Side-chain preferences of an antibody Fv against a Chromatiaceae growth inhibitor

The most distinctive residue of this site is an arginine that sits in a loop and meets both chains of the antibody. It belongs to the target, a growth inhibitor from Chromatiaceae, and the binder is an Fv. All structures and binding changes here are computed from a model's view of each variant's interface, not measured.

Target sequence: MQRMRFGMTCRRGDLVLVPFPFTDLSTEKRRPVLCLTDADGFGDFLAAAVTTKGHHVHGCSLDVSVIASGRLPSASWVRVDRLITLSQSLVSKTFGRVTPEFLADVIAKACERVGVKPQA

Starting Fv: VH: QVQLVQSGAEVKKPGSSVKVSCKASGYTSTKGSMSWVRQAPGQGLEYLGYILLYNGEANYNEKFKGRVTITADKSTSTAYMELSSLRSEDTAVYYCARKQLILSTGRSEEVWGQGTMVTVSS VL: DVVMTQSPLSLPVTLGQPASISCRSSQSYLYDEDVYILNWFQQRPGQSPRRLIYKVSNRASGVPDRFSGSGSGTDFTLKISRVEAEDVGVYYCMQDLDFPFTFGQGTKLEIK

A model of the two together, with the target as the first chain:
């Protein structure tokens, strides 16, 4: 089986599909994430998990008004309480991008959870 | 509730172009996508491409690259699919379909047009 | 492109009996942990297609509960618990995760 091996560039605001760590160590699963940063010099980026389960208290809706380009295959929400560092080499698919305004809002909410006040 | 009404049947010669319209009526939002799917006589369904209504971004099946153009006119609530350099193999019924999220219910709704027969013959 | 393979391609069924249609895909449509972007469409004679099932097992609005979907990985099934005359038509599985989106070949359901 041929595996795609292109260096995908991850840019802040991208919505991408990645393998995501599992606590039960069963099979590797995938989920969408929102890139909060560009990839750094080692190809790593910080992301917030995206979920199809909209009942989470910390979910920010990814409706069309906050999407700048592309589309998602299902109703989705950004979990500002679920952050992880990932290698951009793991990105298998890019769905689109969020608006700069939404990204700033997500980042501000994530920062508040770790005790940082939003800048004026 | 949205209804999609497509333009009438067309008979075309090889090498020409066809432009099929798809007008949305009823209460609609600017959110969602308009897709184009075709069905050759006695055959299955084949996806041509889509346009995202919020920003006009279109994506085309690579099989038809260079021959398909999908556009939308928000002022008339009408989407268009143009297929150029027609061949006899392009004889098919062409459908538009609209999918949108209804924010008040959170449900996704999908409506199909009635289909437009395009016949390509010499 | 993702290949969708349906079986059977022709399905004669006695009125009131169950029917089952299989769909196998060349790739997984896993979007989120346990959510597959796998759909079933119905096309009645002379009509446009309509979506019956989305995300494997969710019925679209107005679809009777005799229609159900199941499956995971690359193997999916549409079941009709009790076939009615109005169920005559062609059924397609369809994936809309990986563009170009693709349909199976179709299964023609007929009353025998």
């Amino acid at each position: 089986m041929q595996r795609m091996r292109f260096g995908m560039t991850c840019r802040r605001g991208d919505l991408v599909l990645v393998p995501f760590p599992f606590t039960d160590l069963s099979t590797e699963k995938r989920r969408p994430v929102l890139c909060l940063t560009d990839a750094d010099g080692f190809g790593d980026f910080l992301a917030a998990a995206v979920t199809t389960k909209g009942h989470h208290v910390h979910g920010c809706s990814l409706d069309v008004s906050v999407i700048a380009s592309g589309r998602l295959p299902s109703a989705s929400w950004v979990r500002v309480d679920r952050l992880i560092t990932l290698s951009q080499s793991l990105v298998s698919k890019t769905f689109g991008r969020v608006t700069p305004e939404f990204l700033a809002d997500v980042i501000a909410k994530a920062c508040e959870r770790v005790g940082v006040k939003p800048q004026a | 509730q949205v209804q999609l009404v497509q333009s009438g049947a067309e008979v075309k010669k090889p090498g020409s172009s066809v432009k099929v319209s798809c007008k949305a009526s009823g209460y609609t939002s600017t959110k969602g996508s308009m897709s184009w799917v075709r069905q050759a006589p006695g055959q299955g369904l084949e996806y041509l491409g889509y346009i995202l209504l919020y920003n006009g971004e279109a994506n085309y099946n690579e099989k038809f690259k260079g021959r398909v153009t999908i556009t939308a006119d928000k002022s008339t609530s009408t989407a268009y699919m143009e297929l150029s350099s027609l061949r006899s193999e392009d004889t098919a019924v062409y459908y538009c379909a609209r999918k949108q999220l209804i924010l008040s219910t959170g449900r996704s709704e999908e409506v199909w047009g009635q289909g437009t027969m395009v016949t390509v013959s010499s | 492109d993702v290949v969708m393979t349906q079986s059977p391609l022709s399905l004669p069924v006695t009125l009131g009996q169950p029917a089952s249609i299989s769909c196998r895909s060349s790739q997984s449509y896993l979007y989120d942990e346990d959510v597959y972007i796998l759909n079933w469409f119905q096309q009645r004679p002379g009509q446009s297609p309509r979506r019956l099932i989305y995300k494997v097992s969710n019925r679209a609005s107005g679809v009777p509960d005799r229609f159900s979907g199941s499956g995971s990985g690359t193997d999916f099934t549409l079941k009709i618990s009790r076939v009615e005359a109005e169920d005559v038509g062609v059924y397609y599985c369809m994936q809309d995760l990986d563009f170009p989106f693709t349909f199976g070949q179709g299964t023609k359901l007929e009353i025998k």

Binder residues carry H: for the heavy chain or L: for the light, and unprefixed residues, like that arginine, Arg71, are the target's. Numbering runs sequentially along each chain, with no antibody scheme. Each step is built on and compared with the reference, the best design so far.

Step 1 changes L:aspartate 34 to glutamine in CDR-L1 and L:phenylalanine 101 to tyrosine in CDR-L3. The aspartate forms a salt bridge with Lys53, and the phenylalanine lies against Arg71. Predicted affinity falls sharply, and the Fv cannot be placed reliably. Either the lost charge or the added hydroxyl could be responsible.

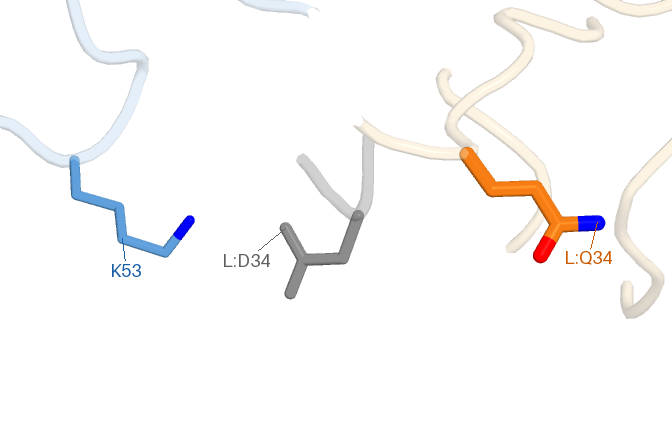
L:aspartate 34 to glutamine near Lys53, overlaid on the reference pose, with the old side chain gray, the new one orange and target residues blue. Only one of the repeated predictions is pictured each time, with dashes for its possible hydrogen bonds; some don't hold up in repeat predictions, and the text doesn't count them.

Step 2 changes L:leucine 30 to asparagine in CDR-L1, where the leucine only grazes Leu17. The variant ranks far worse, with no dependable binding mode. So light a contact does not explain the drop, though the leucine may help shape its loop.

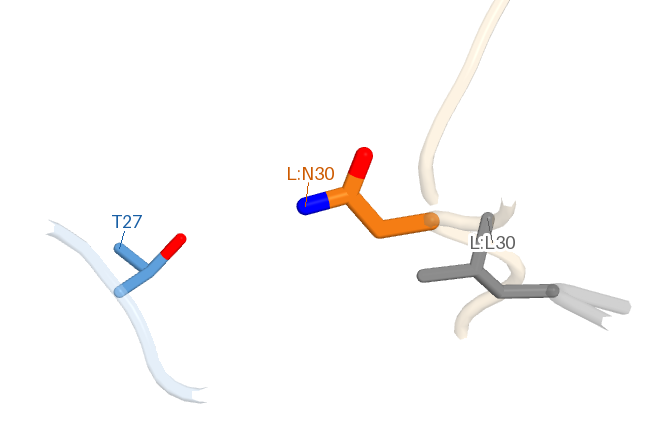
L:leucine 30 to asparagine, overlaid on the reference pose near Thr27.

Step 3 combines L:tyrosine 31 to asparagine with L:glutamate 33 to asparagine, also in CDR-L1. The tyrosine nestles among Pro32, Thr52, Pro73, Ser74 and Phe95 and hydrogen-bonds to Ser76. The glutamate pairs with Arg31 and bonds backbone to backbone with Arg30. This design scores far below the reference, and its placement is uncertain. A ring and a charge vanish together, so their costs cannot be separated.

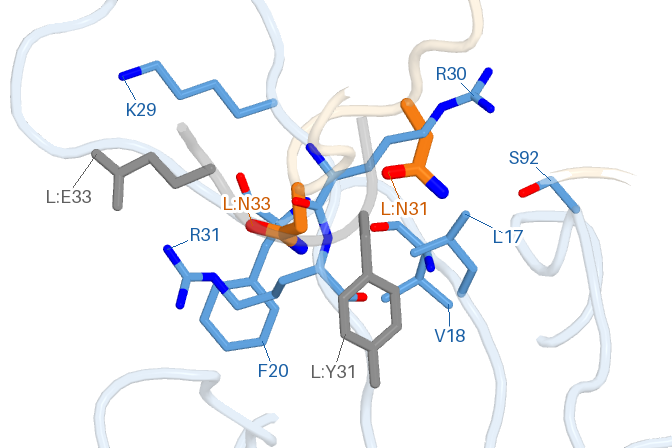
L:tyrosine 31 and L:glutamate 33 to asparagine, on the reference pose near Leu17, Arg30 and Arg31.

Step 4 changes only L:tyrosine 31 to isoleucine, taking the ring from between Pro32, Pro73 and Phe95. It underperforms badly in silico and gives no trustworthy pose, so the start remains the reference. Hydrophobicity alone seems insufficient, perhaps because a short, branched side chain cannot cover the same surface.

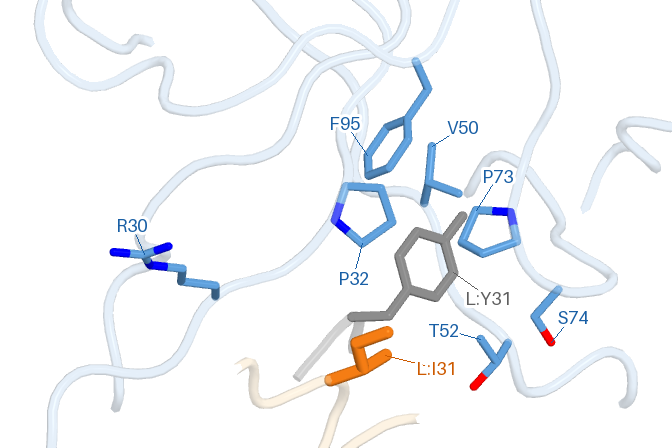
L:tyrosine 31 to isoleucine, on the reference pose among Pro32, Thr52, Pro73 and Phe95.

Step 5 changes H:lysine 99 to glutamate in CDR-H3, where the lysine lies close to Arg71. Predicted affinity rises, and this becomes the reference. The glutamate forms a salt bridge with Arg71, so the likely gain is that repulsion between positive charges turns into attraction.

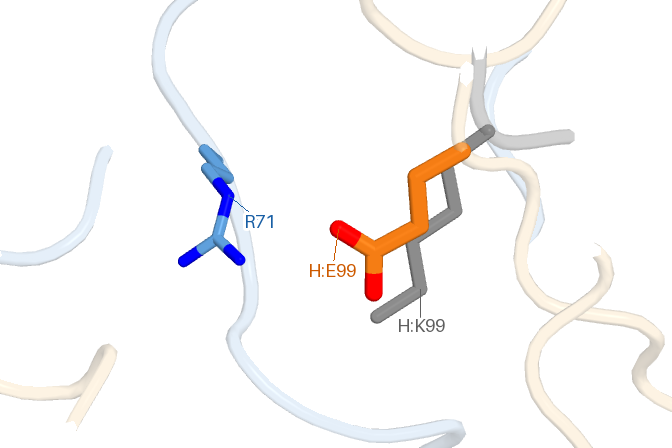
H:lysine 99 to glutamate beside Arg71.

Step 6 changes H:leucine 103 to glutamate, at a CDR-H3 position resting on Asp63 and Ala75. It ranks worse and is dropped. The glutamate hydrogen-bonds to Ser61 instead, which probably does not repay the lost packing and the negative charge brought near Asp63.

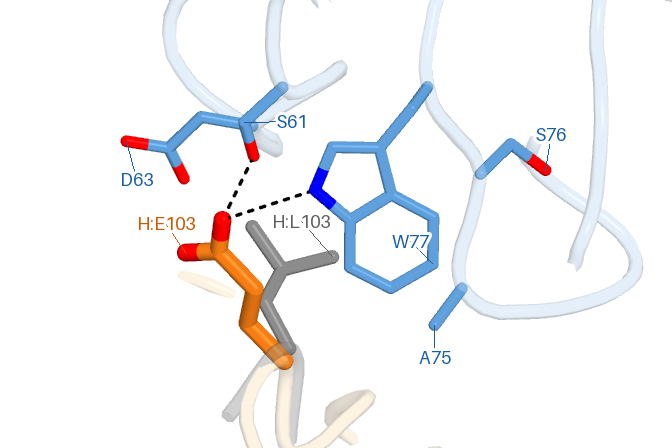
H:leucine 103 to glutamate, with Ser61, Asp63 and Ala75.

Step 7 changes H:tyrosine 54 to valine in CDR-H2. The tyrosine covers Val64, Ile67 and Ser69 and hydrogen-bonds to the backbone of Ser69 and Gly70. Predicted affinity falls steeply, so the tyrosine stays. Valine just brushes Ile67, and the salt bridge from H:Lys31 to Asp63 also goes. In this reference, the hold on that stretch of target apparently depends on the tyrosine's reach.

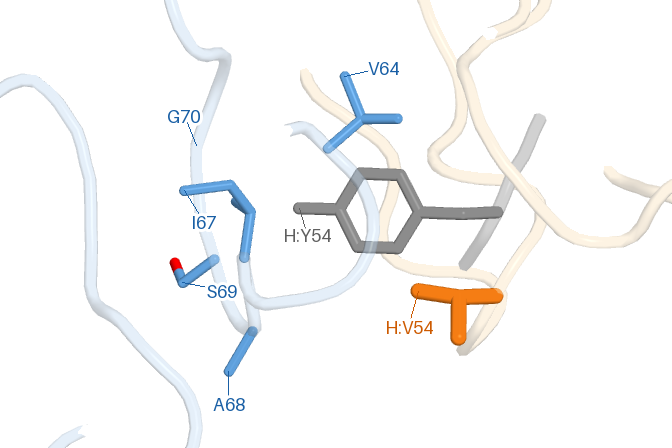
H:tyrosine 54 to valine, with Val64, Ile67, Ser69 and Gly70.

Step 8 changes L:tyrosine 29 to leucine, at a CDR-L1 position with no consistent target contact. The variant outperforms the reference in silico and replaces it. The leucine hardly reaches Arg30, but the backbone of L:Leu30 now hydrogen-bonds to that residue and L:Asp32 meets Pro32. Meanwhile L:Asp32 loses a salt bridge to Lys53, and L:Leu97 leaves Pro73. The benefit looks indirect, perhaps from the loop settling differently.

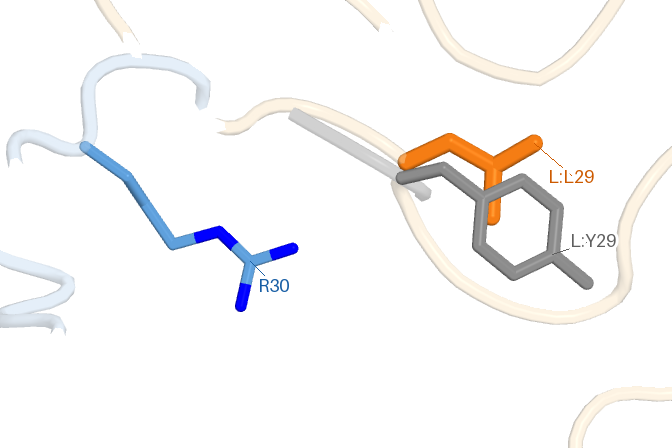
L:tyrosine 29 to leucine near Arg30.

Step 9 pairs H:glycine 32 to alanine with H:serine 33 to tyrosine in CDR-H1, where neither original residue steadily touches the target. The pair scores above the reference, and both are carried forward. The alanine skims Val64, while the tyrosine lies against Val64 and Arg71 and hydrogen-bonds to the Gly70 backbone. H:Leu52 also takes over Val64 and Ile67 from H:Tyr54. The ring may fill a gap and the alanine may stiffen the loop, but neither is tested alone.

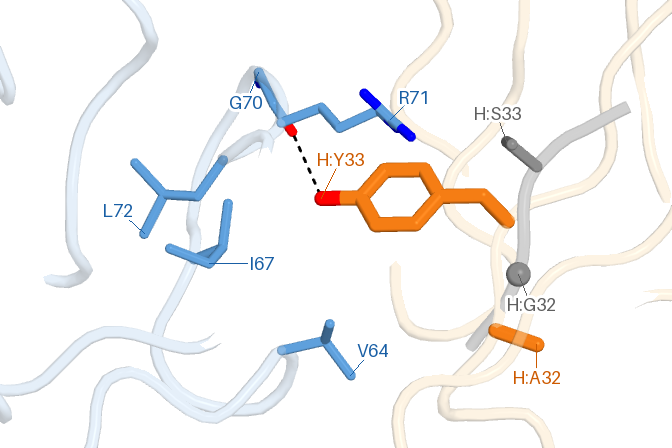
H:glycine 32 to alanine and H:serine 33 to tyrosine, with Val64, Gly70 and Arg71.

Step 10 changes L:leucine 97 to isoleucine in CDR-L3, against Lys93 and Phe95. Predicted affinity holds level, and the reference stands. The isomer keeps both contacts, suggesting that branching matters little here.

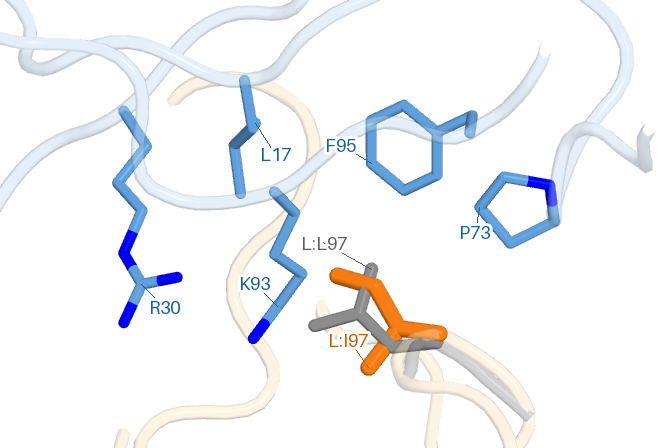
L:leucine 97 to isoleucine, with Lys93 and Phe95.

Step 11 changes H:tyrosine 54 to isoleucine, with the tyrosine now resting only on Ser65. The variant ranks about the same and is not adopted. Isoleucine keeps that contact. The contrast with valine probably arises because H:Tyr33 and H:Leu52 now do much of this position's former work, although both the substitution and the background differ.

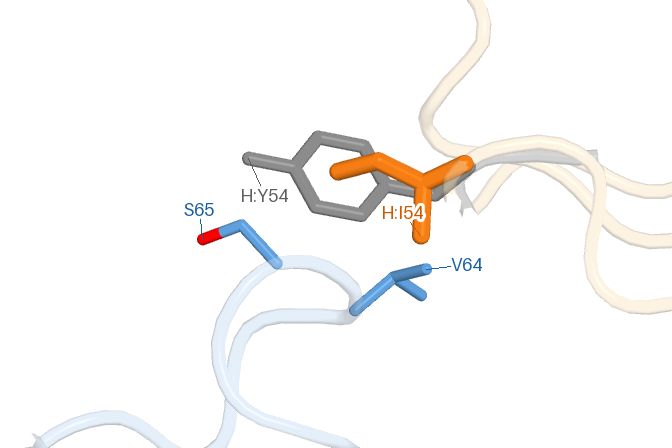
H:tyrosine 54 to isoleucine near Val64 and Ser65.

Step 12 changes L:aspartate 32 to threonine in CDR-L1. The aspartate forms a salt bridge with Arg31, touches Pro32 and hydrogen-bonds to the side chain and backbone of Thr52. The result is roughly a tie in silico, leaving the reference unchanged. Threonine stays on Pro32 and hydrogen-bonds to Glu28 and the Arg30 backbone, while L:Glu33 picks up Thr51. The rearranged network seems to make up for the missing charge.

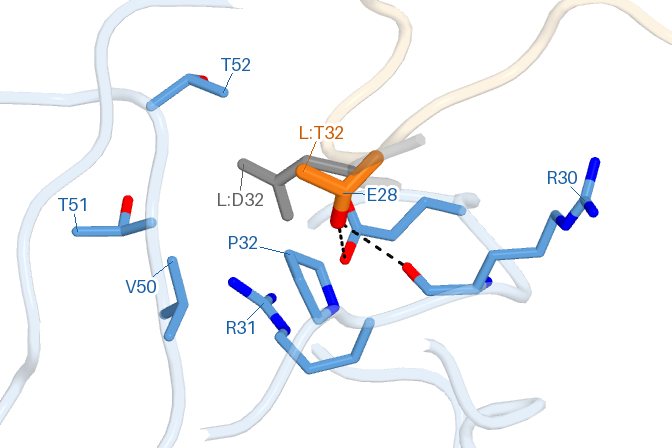
L:aspartate 32 to threonine, with Glu28, Arg30, Arg31 and Thr52.

Step 13 changes L:tyrosine 31 to phenylalanine, at the ring that sits between the prolines and bonds to Ser76. Predicted affinity barely moves, and the reference keeps tyrosine. Phenylalanine loses the hydrogen bond but preserves the packing and adds Leu72. Set beside the isoleucine result, this suggests that the ring matters and the hydroxyl is optional.

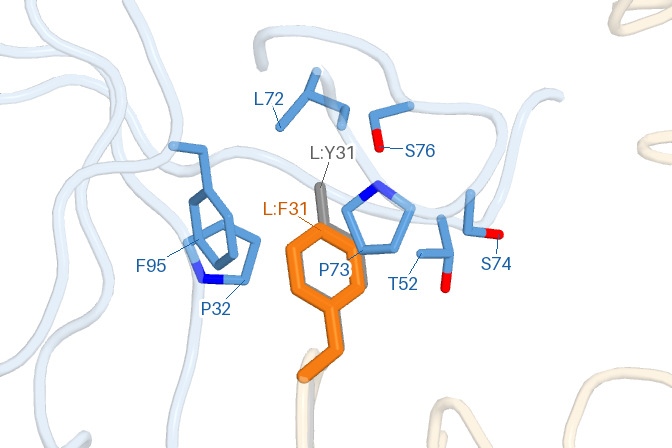
L:tyrosine 31 to phenylalanine among Pro32, Leu72, Pro73, Ser76 and Phe95.

Step 14 changes L:aspartate 32 to histidine, at the position engaging Arg31, Pro32 and Thr52. It scores below the reference and is set aside. Histidine hydrogen-bonds to Arg31 and Thr52 and touches Pro32 and Thr51, but L:Glu33 loses its backbone bond to Arg30. Threonine gives up that bond and the charge without penalty, so histidine's bulk or a lack of compensating bonds is the likelier problem.

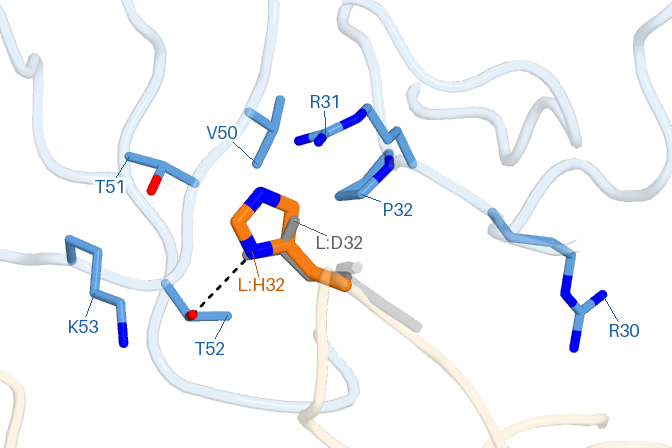
L:aspartate 32 to histidine, with Arg31, Pro32, Thr51 and Thr52.

Step 15 changes H:leucine 52 to tryptophan in CDR-H2, where the leucine contacts Val64 and Ile67. Predicted affinity falls, so leucine is retained. Tryptophan holds only Val64, and despite new contacts elsewhere, H:Lys31 loses Asp63, H:Tyr50 loses Gly70 and H:Tyr54 loses Ser65. The large ring plausibly displaces its neighbors.

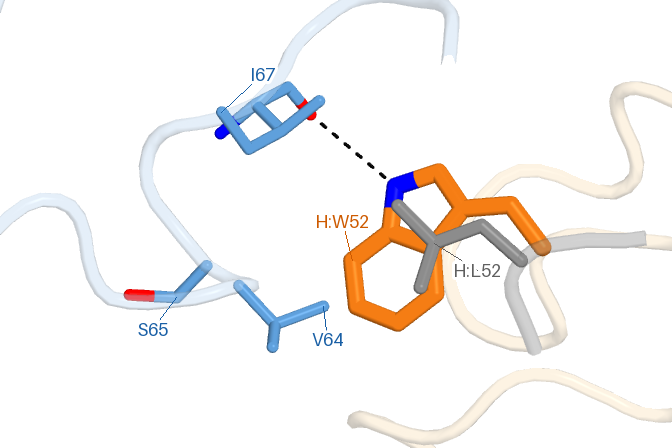
H:leucine 52 to tryptophan, with Val64, Ser65 and Ile67.

Step 16 joins L:isoleucine 37 to alanine with L:leucine 97 to methionine. The isoleucine, in CDR-L1, touches Pro73, and the leucine touches Lys93 and Phe95. The pair ranks alongside the reference and is not kept. Those contacts survive, and methionine also reaches Leu17. Both positions look tolerant, though opposite effects could be cancelling.

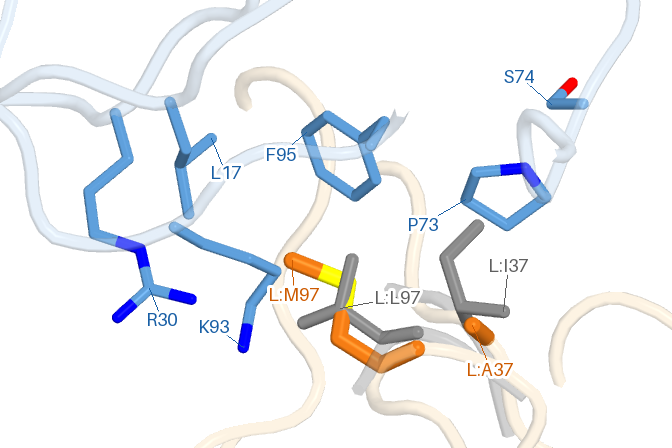
L:isoleucine 37 to alanine and L:leucine 97 to methionine, with Leu17, Pro73, Lys93 and Phe95.

Step 17 changes L:aspartate 96 to glutamate in CDR-L3. The aspartate holds Arg71 through a salt bridge, packing and a hydrogen bond from its own backbone. Predicted affinity is essentially unchanged, and the reference stays. Only the salt bridge remains, which hints that charge is the main contribution.

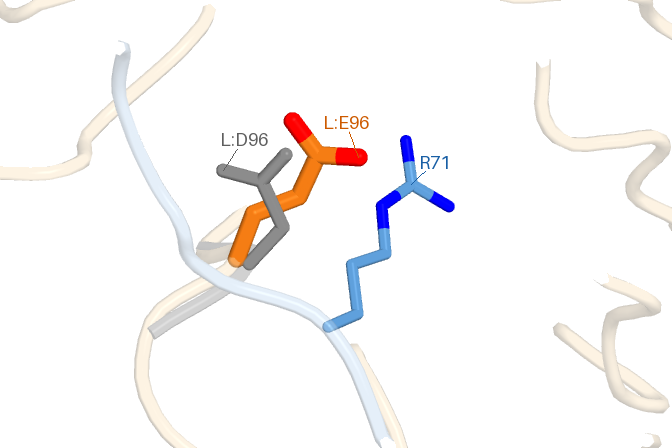
L:aspartate 96 to glutamate beside Arg71.

The best design overall is the one from step 9, which ranks far better than the start and has a confidently predicted interface. It carries H:lysine 99 to glutamate, L:tyrosine 29 to leucine, H:glycine 32 to alanine and H:serine 33 to tyrosine.

Final Fv: VH: QVQLVQSGAEVKKPGSSVKVSCKASGYTSTKAYMSWVRQAPGQGLEYLGYILLYNGEANYNEKFKGRVTITADKSTSTAYMELSSLRSEDTAVYYCAREQLILSTGRSEEVWGQGTMVTVSS VL: DVVMTQSPLSLPVTLGQPASISCRSSQSLLYDEDVYILNWFQQRPGQSPRRLIYKVSNRASGVPDRFSGSGSGTDFTLKISRVEAEDVGVYYCMQDLDFPFTFGQGTKLEIK

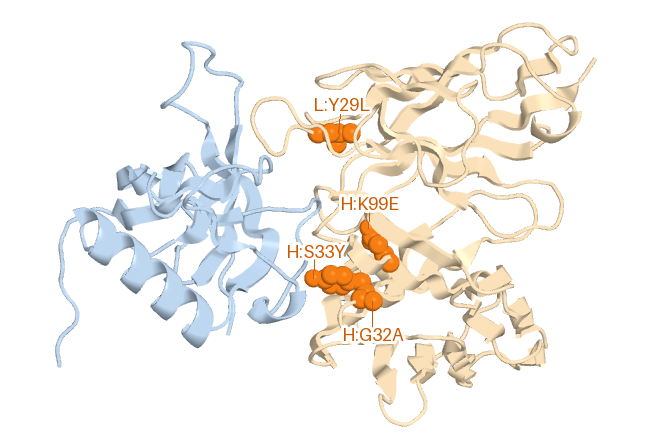
The whole final complex, with the target pale blue, the binder pale orange and side chains that differ from the start as orange spheres.

For this target, the predictions favor surrounding Arg71 with acids and aromatic rings: H:Glu99 and L:Asp96 for charge, and H:Tyr33 (introduced with H:Ala32), H:Tyr50 and L:Phe101 for packing. They also favor tyrosine or phenylalanine at L:31, among Pro32, Pro73 and Phe95, supported by leucines at L:29 and L:30. Leucine suits H:52 and H:103, and a small polar side chain suits L:32. The best design keeps L:Glu33, L:Asp34 and L:Asp98 opposite Arg31, Lys53 and Lys93, though no step isolates their value.

The models leave room for other aliphatic side chains at L:97, either acid at L:96, and isoleucine at H:54 once its neighbors cover Val64 and Ile67. They disfavor positive charge beside Arg71, an acid at H:103, bulky rings at H:52 or L:32, asparagine at L:30 and loss of the aromatic ring at L:31.